# Side-chain replacements in a minibinder against a metal-binding protein

The target is a metal-binding protein, or possibly one domain of it.

Target sequence: MGERTEILVCIKCKRGTDVTDDGERPGQRLFDELQARGLPEGLDLRAVECLQNCDSGCSVALRGGGDKWTYLYGNLHEASHLDTLIEGAALYHETSDGLIPWRTRPEHFKRNCIARIPPLEDNNG

Starting binder sequence: GFKGMSFDDAAYSVIDIAEYLFNEGAPTMSKKEFQAGVNFIKLQILELKKVFSAKEIREYFNNFLRQFKNDHQPLVRSAAKELKAFLATL

Computed backbone of the complex, before any changes:
């Protein structure tokens, strides 16, 4: 029984457009395209309403349980980064600690990391 | 040195050291040991400068350092700030 990886997608993201509340938001489209694509085993998709990163939209968080780092990535576009996001989430899933080695980290993740959040468990030796 | 290597390969050797220092070293090392690691990274960056442009080095390492800017560990935050300032002097 392995822990699952959650992809948290900000569905309220406007990516700096003048989208009204009754128009389709880029964040919602990112979520919908990921859902329609179908994710590899072990990955779950979750909608969240705000990650407070309008300057770096659209944004996504990768979370894998209390012993993994959580990473927040930005500037994701449904037309360009769907494959990169799925591949990166799968790489994240394979780690024991949520730290994708820089050498194998997708280029978009290298350039667009907003934050990393420590595991809930303290691993100071 | 780094002569004859692609920039990515050369920079990766320095990144491996920095990843270890920030992820494994910071929670376990003394402040003195950690700073020695930061200083060693600076020396490695100067070796890169002998072969590669300052612009390439700054861009690559600033991207790497972005993830640590607001790290929860004071040693890591301080080191990222110090290394960013160092990169600006290349």
């Amino acid at each position: 029984m392995g822990e699952r990886t959650e992809i948290l997608v900000c569905i309220k993201c406007k990516r700096g457009t003048d989208v009204t509340d009754d128009g389709e938001r880029p964040g919602q489209r990112l979520f919908d395209e990921l859902q329609a694509r179908g994710l590899p085993e072990g990955l779950d998709l979750r909608a969240v309403e705000c990650l407070q990163n309008c300057d770096s939209g659209c944004s996504v968080a990768l979370r894998g349980g209390g012993d993994k780092w959580t990473y927040l990535y930005g500037n994701l576009h449904e037309a360009s980064h769907l494959d990169t996001l799925i591949e990166g989430a799968a790489l994240y899933h394979e780690t024991s600690d949520g730290l994708i080695p820089w050498r194998t980290r997708p280029e978009h993740f290298k350039r667009n990391c907003i934050a990393r959040i420590p595991p809930l468990e303290d691993n100071n030796g | 040195g780094f002569k004859g290597m692609s920039f990515d390969d050369a920079a990766y050797s320095v990144i491996d050291i920095a990843e270890y220092l920030f992820n494994e070293g910071a929670p376990t090392m003394s402040k003195k040991e950690f700073q020695a690691g930061v200083n060693f990274i600076k020396l490695q960056i100067l070796e890169l400068k002998k072969v590669f442009s300052a612009k390439e080095i700054r861009e690559y390492f600033n991207n790497f350092l972005r993830q640590f800017k607001n790290d929860h560990q004071p040693l890591v935050r301080s080191a990222a700030k110090e290394l960013k300032a160092f990169l600006a002097t290349l």

All structures and outcomes here are computed predictions, and none has been checked by experiment.

## F64L

Replacing Phe64 in binder helix 3 with leucine is predicted to be harmful relative to the starting design, which serves as the first reference. Phe64 rests against target Trp102, whereas the mutant cannot be placed reliably on the target. A smaller, nonaromatic side chain probably covers the indole ring less well.

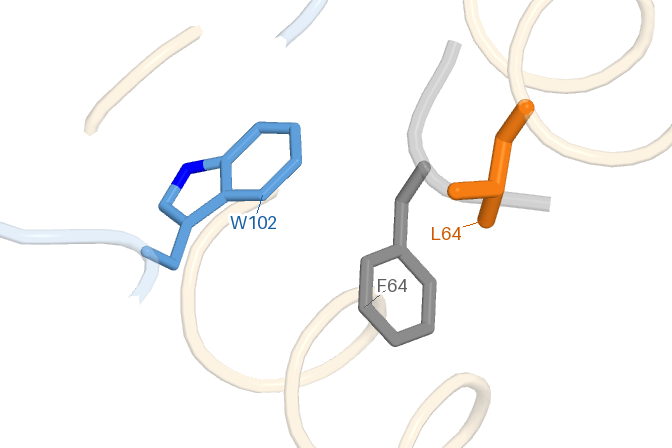
F64L beside target Trp102, with the old side chain in gray, the new one in orange and target residues in blue. The close-ups each come from a single predicted structure, whose polar contacts are dashed; the text follows the consensus of the predictions, so the two can differ.

## Y12H

Histidine in place of Tyr12, in binder helix 1, is inferior by the score. The tyrosine lies against target Trp102 and Arg103. The mutant has no dependable bound arrangement, which suggests that the smaller imidazole ring is a poor substitute on this surface.

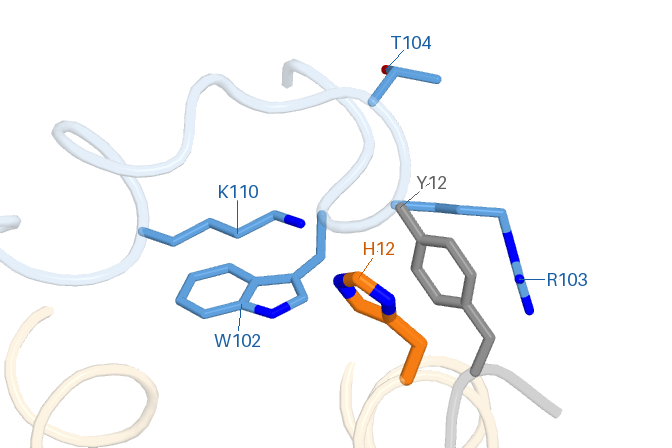
Y12H with target Trp102, Arg103, Thr104 and Lys110.

## E19H

The predicted effect of E19H, also in helix 1, is negative. Binder Glu19 touches target Trp102 and hydrogen-bonds to its backbone. Histidine may lack the geometry for that bond, although the mutant's position is too uncertain to tell. The starting design remains the reference.

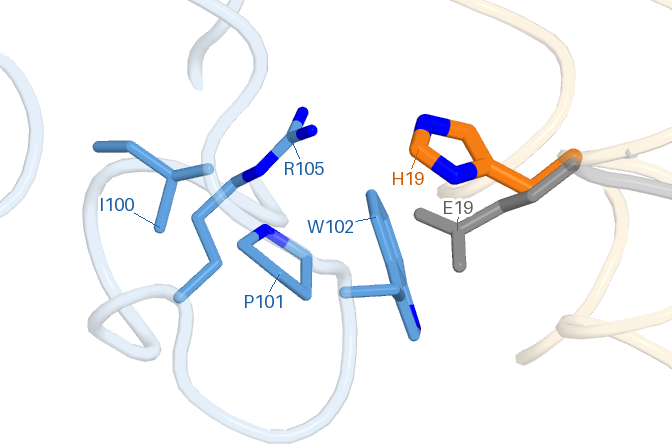
E19H, overlaid on the reference pose, with target Ile100, Pro101, Trp102 and Arg105.

## D71E

Lengthening the binder's loop residue Asp71 to glutamate is predicted to improve binding. The salt bridge to target Arg116 persists, and Glu71 also reaches target Trp69, which binder His72 ceases to touch. The extra methylene apparently lets one side chain pair with the arginine while lying against the aromatic ring. This mutant becomes the reference.

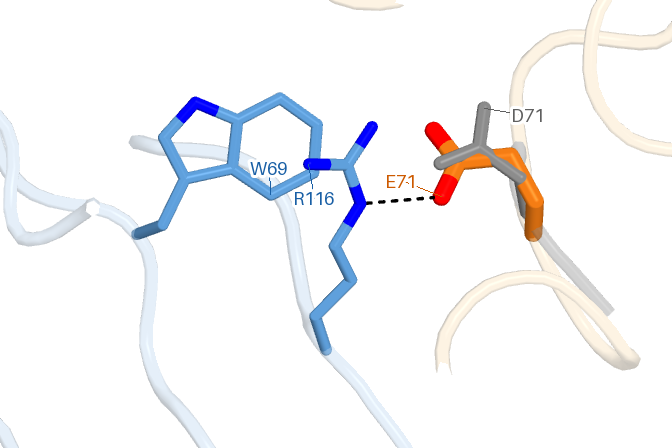
D71E with target Trp69 and Arg116.

## N63D

In helix 3, N63D is predicted to be harmless but brings no gain. Binder Asn63 only grazes target Trp102, Lys110 and Arg111. Aspartate settles against Trp102 and forms a salt bridge with Arg111, but it also approaches the like charge of target Glu107, and binder His72 loses contact with target Pro118. These effects may cancel, and the reference keeps Asn63.

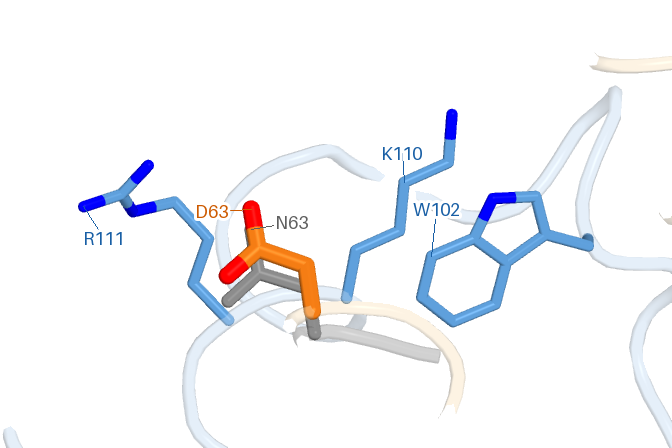
N63D with target Trp102, Lys110 and Arg111.

## D16N

Neutralizing Asp16 in binder helix 1 with asparagine leaves predicted binding about the same. Its salt bridge to target Arg103 disappears, but binder Asp8 and Asp9 pair with that arginine instead. Meanwhile, binder Tyr12 loses its contacts with target Trp102 and Lys110, and binder Glu19 its bond to the Trp102 backbone. The neighboring acids seem to compensate for these losses. The replacement is not retained.

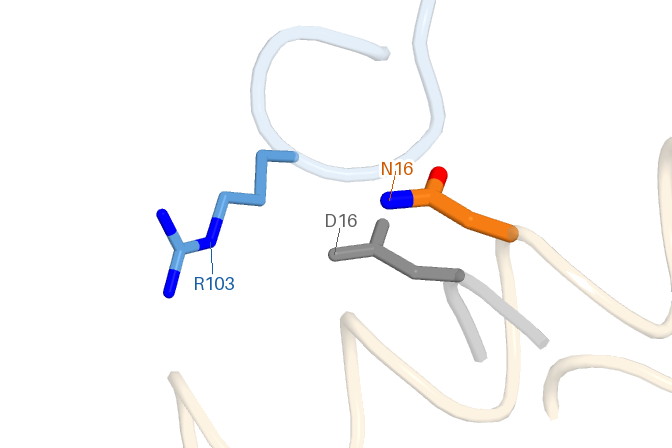
D16N with target Arg103.

## Y12K

Lysine at binder position 12 is predicted to impair binding. In the current reference, Tyr12 lies against target Trp102 and Arg103 and hydrogen-bonds to target Lys110. No trustworthy complex emerges for the mutant, plausibly because lysine removes the ring and brings a positive charge near these basic residues.

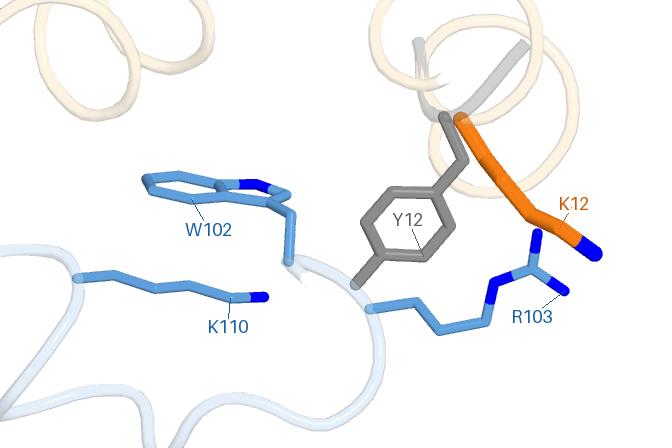
Y12K with target Trp102, Arg103 and Lys110.

## A80V

The predicted effect of A80V, in binder helix 4, is neutral. Neither alanine nor valine makes a persistent contact with the target, so the added bulk presumably contributes little to the interface. The reference is unchanged.

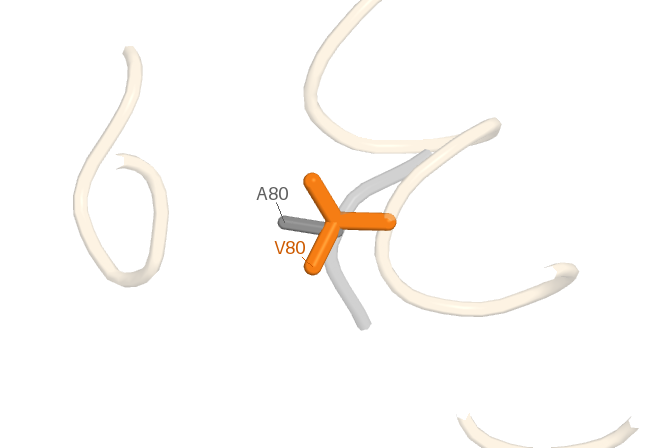
A80V, with no target residue near enough to be drawn.

## Y60E

Exchanging Tyr60 in binder helix 3 for glutamate is predicted to be helpful. Both side chains hydrogen-bond to target Trp102, so that contact does not explain the gain. One possibility is that an acid better suits a target surface bearing Lys110 and Arg111. The reference now carries Y60E/D71E.

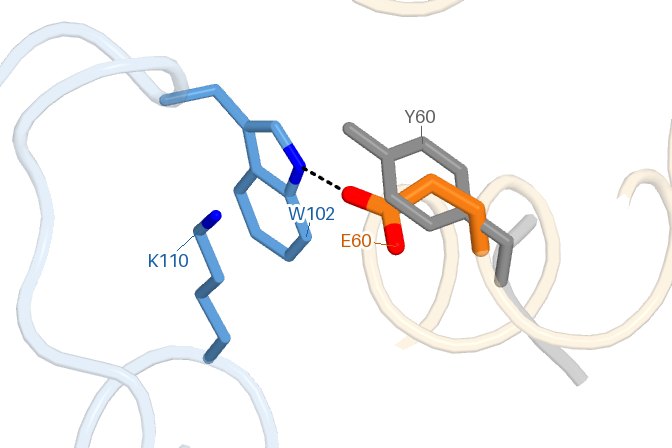
Y60E with target Trp102 and Lys110.

## Y12E

The mutant with glutamate at position 12 is inferior by the score. Binder Glu12 touches target Arg103 and forms a salt bridge with it, but gives up the tyrosine's contacts with target Trp102 and Lys110. Binder Glu24 also no longer sits near the like charge of target Asp97. Since these seemingly favorable charge changes do not suffice, and histidine and lysine also fare poorly, the large phenolic ring appears to matter more than charge.

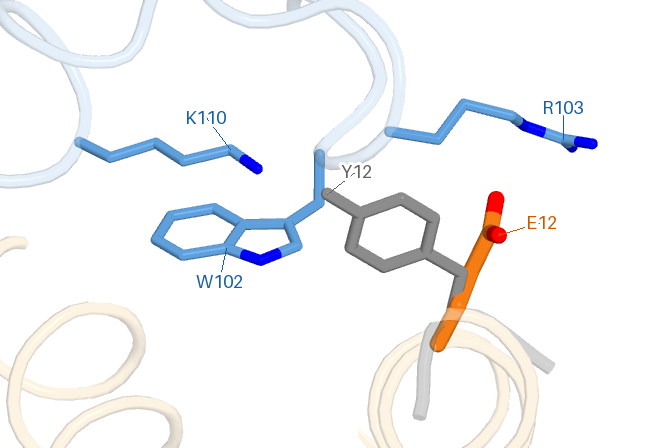
Y12E with target Trp102, Arg103 and Lys110.

## H72M

Methionine in place of the binder's loop residue His72 has a negative predicted effect. The histidine sits against target Pro118, while methionine finds no lasting partner. A flat ring may fit against proline better than a flexible chain does.

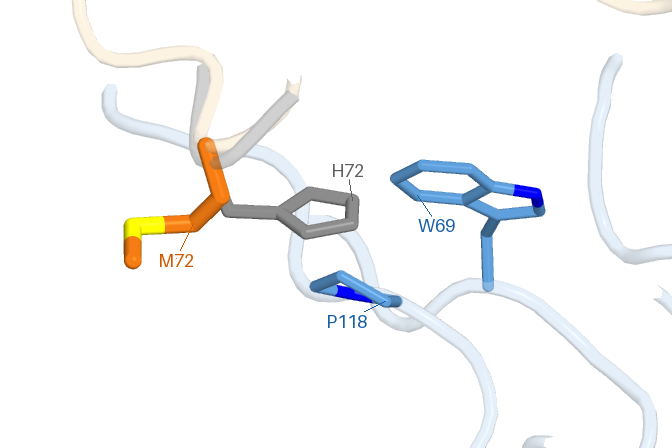
H72M with target Trp69 and Pro118.

## D16W

D16W is predicted to be harmful. Tryptophan forfeits the salt bridge from binder Asp16 to target Arg103 and makes no stable contact of its own, although binder Asp9 takes up the arginine. Asparagine loses the same bridge without penalty, so the cause may be tryptophan's bulk or less complete compensation by nearby acids. The reference remains Y60E/D71E.

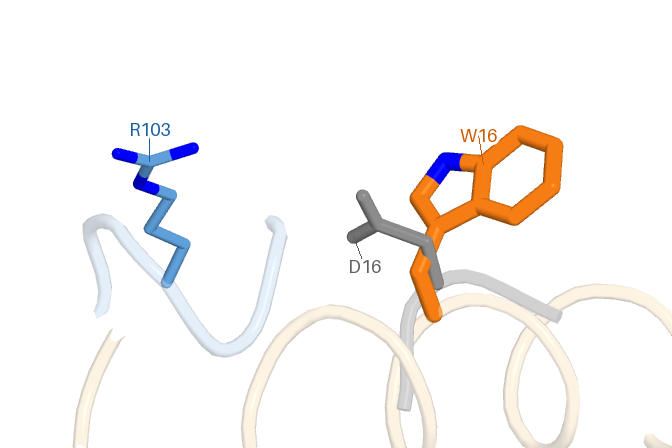
D16W with target Arg103.

## N63D on the Y60E/D71E reference

In this background, N63D is superior by the score. Binder Asn63 already touches target Trp102. Aspartate keeps that contact, lies against target Arg111 and forms a salt bridge with it. Binder Glu60 also gains a bridge to Arg111, while binder Glu59 loses one.

The same replacement is neutral when position 60 is tyrosine, so its value depends on Y60E, probably because Glu60 and Asp63 hold the arginine together. Y60E/N63D/D71E becomes the reference.

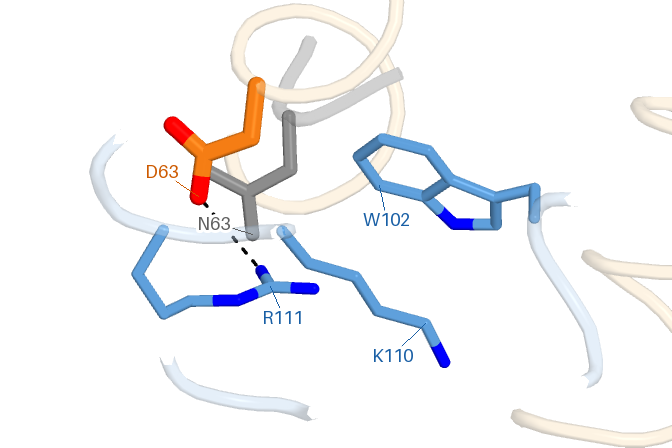
N63D with target Trp102, Lys110 and Arg111.

## E19Q

Converting binder Glu19 to glutamine is predicted to impair binding severely. The hydrogen bond to the backbone of target Trp102 survives, but close packing with target Pro101 and Trp102 does not. Elsewhere, binder Glu60 loses its bridge to target Arg111, and binder Gln67 gains a contact with target Cys113. Taken with E19H, this suggests that the site needs the carboxylate itself, beyond the ability to hydrogen-bond.

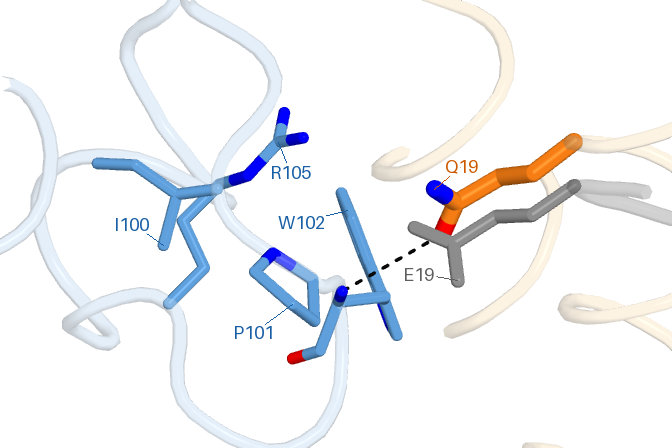
E19Q with target Ile100, Pro101, Trp102 and Arg105.

## E71N

The predicted effect of E71N is strongly negative. Binder Glu71 lies against target Trp69 and pairs with target Arg116, and without it the binder's placement becomes uncertain. Asparagine lacks both the charge that aspartate and glutamate share and the reach of glutamate, which may explain the large loss.

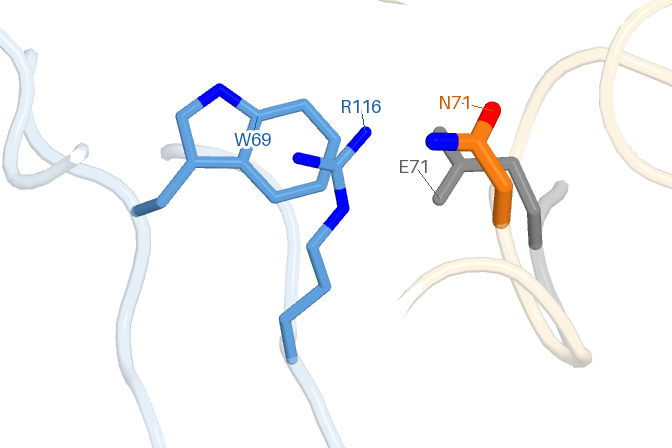
E71N, overlaid on the reference pose, with target Trp69 and Arg116.

## F64W

Enlarging binder Phe64 to tryptophan gives a mutant that is far inferior by the score. The new ring still meets target Trp102, but other contacts shift. Binder Glu19 leaves target Pro101 and pairs with target Arg105, binder Arg66 and Gln67 touch target Cys113, and binder Glu71 loses target Trp69. The larger ring probably disturbs the surrounding fit. With leucine also unfavorable, phenylalanine appears best matched in size and shape, and it stays.

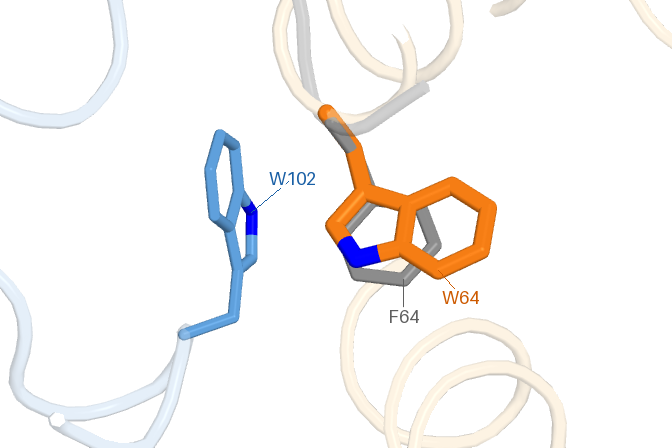
F64W with target Trp102.

## The final design

The best design of the series is Y60E/N63D/D71E. It is far superior to the starting design by the score, and its interface is predicted with confidence.

Final binder sequence: GFKGMSFDDAAYSVIDIAEYLFNEGAPTMSKKEFQAGVNFIKLQILELKKVFSAKEIREEFNDFLRQFKNEHQPLVRSAAKELKAFLATL

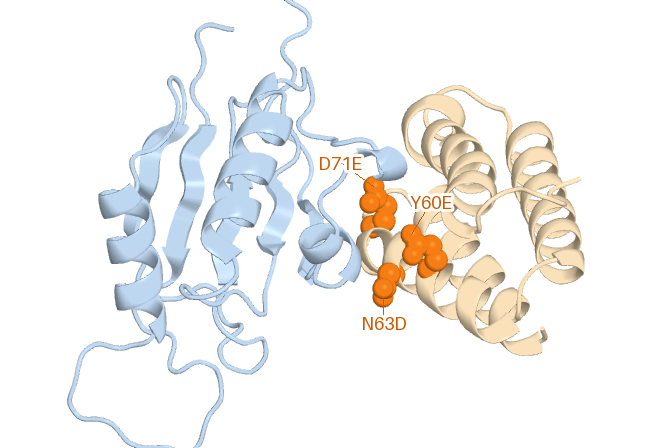
The whole final complex, with the target in pale blue, the binder in pale orange and the Y60E/N63D/D71E side chains as orange spheres.

## What this target wants from a binder

The predictions favor a binder that surrounds target Trp102, here with Tyr12, Ile15 and Glu19 from helix 1 and Glu60, Asp63 and Phe64 from helix 3. Among the side chains tried, they prefer tyrosine at 12, glutamate at 19 and phenylalanine at 64.

Around this center, they favor acids facing the target's arginines. Binder Glu60 and Asp63 share target Arg111, and binder Glu71 is long enough to engage both Arg116 and Trp69 of the target. Binder Asp16 pairs with target Arg103, although asparagine is tolerated there. Binder Asn23, Arg66, Gln67 and Phe68 add further contacts, but no mutant tests their importance.

The predictions argue most strongly against neutral amides at binder positions 19 and 71 and a larger ring at 64. They also disfavor leucine at 64, histidine at 12 or 19, a charged chain at 12, tryptophan at 16 and methionine at 72. Added negative charge is expected to help where it preserves the contacts with target Trp102 and suits the neighboring binder residues.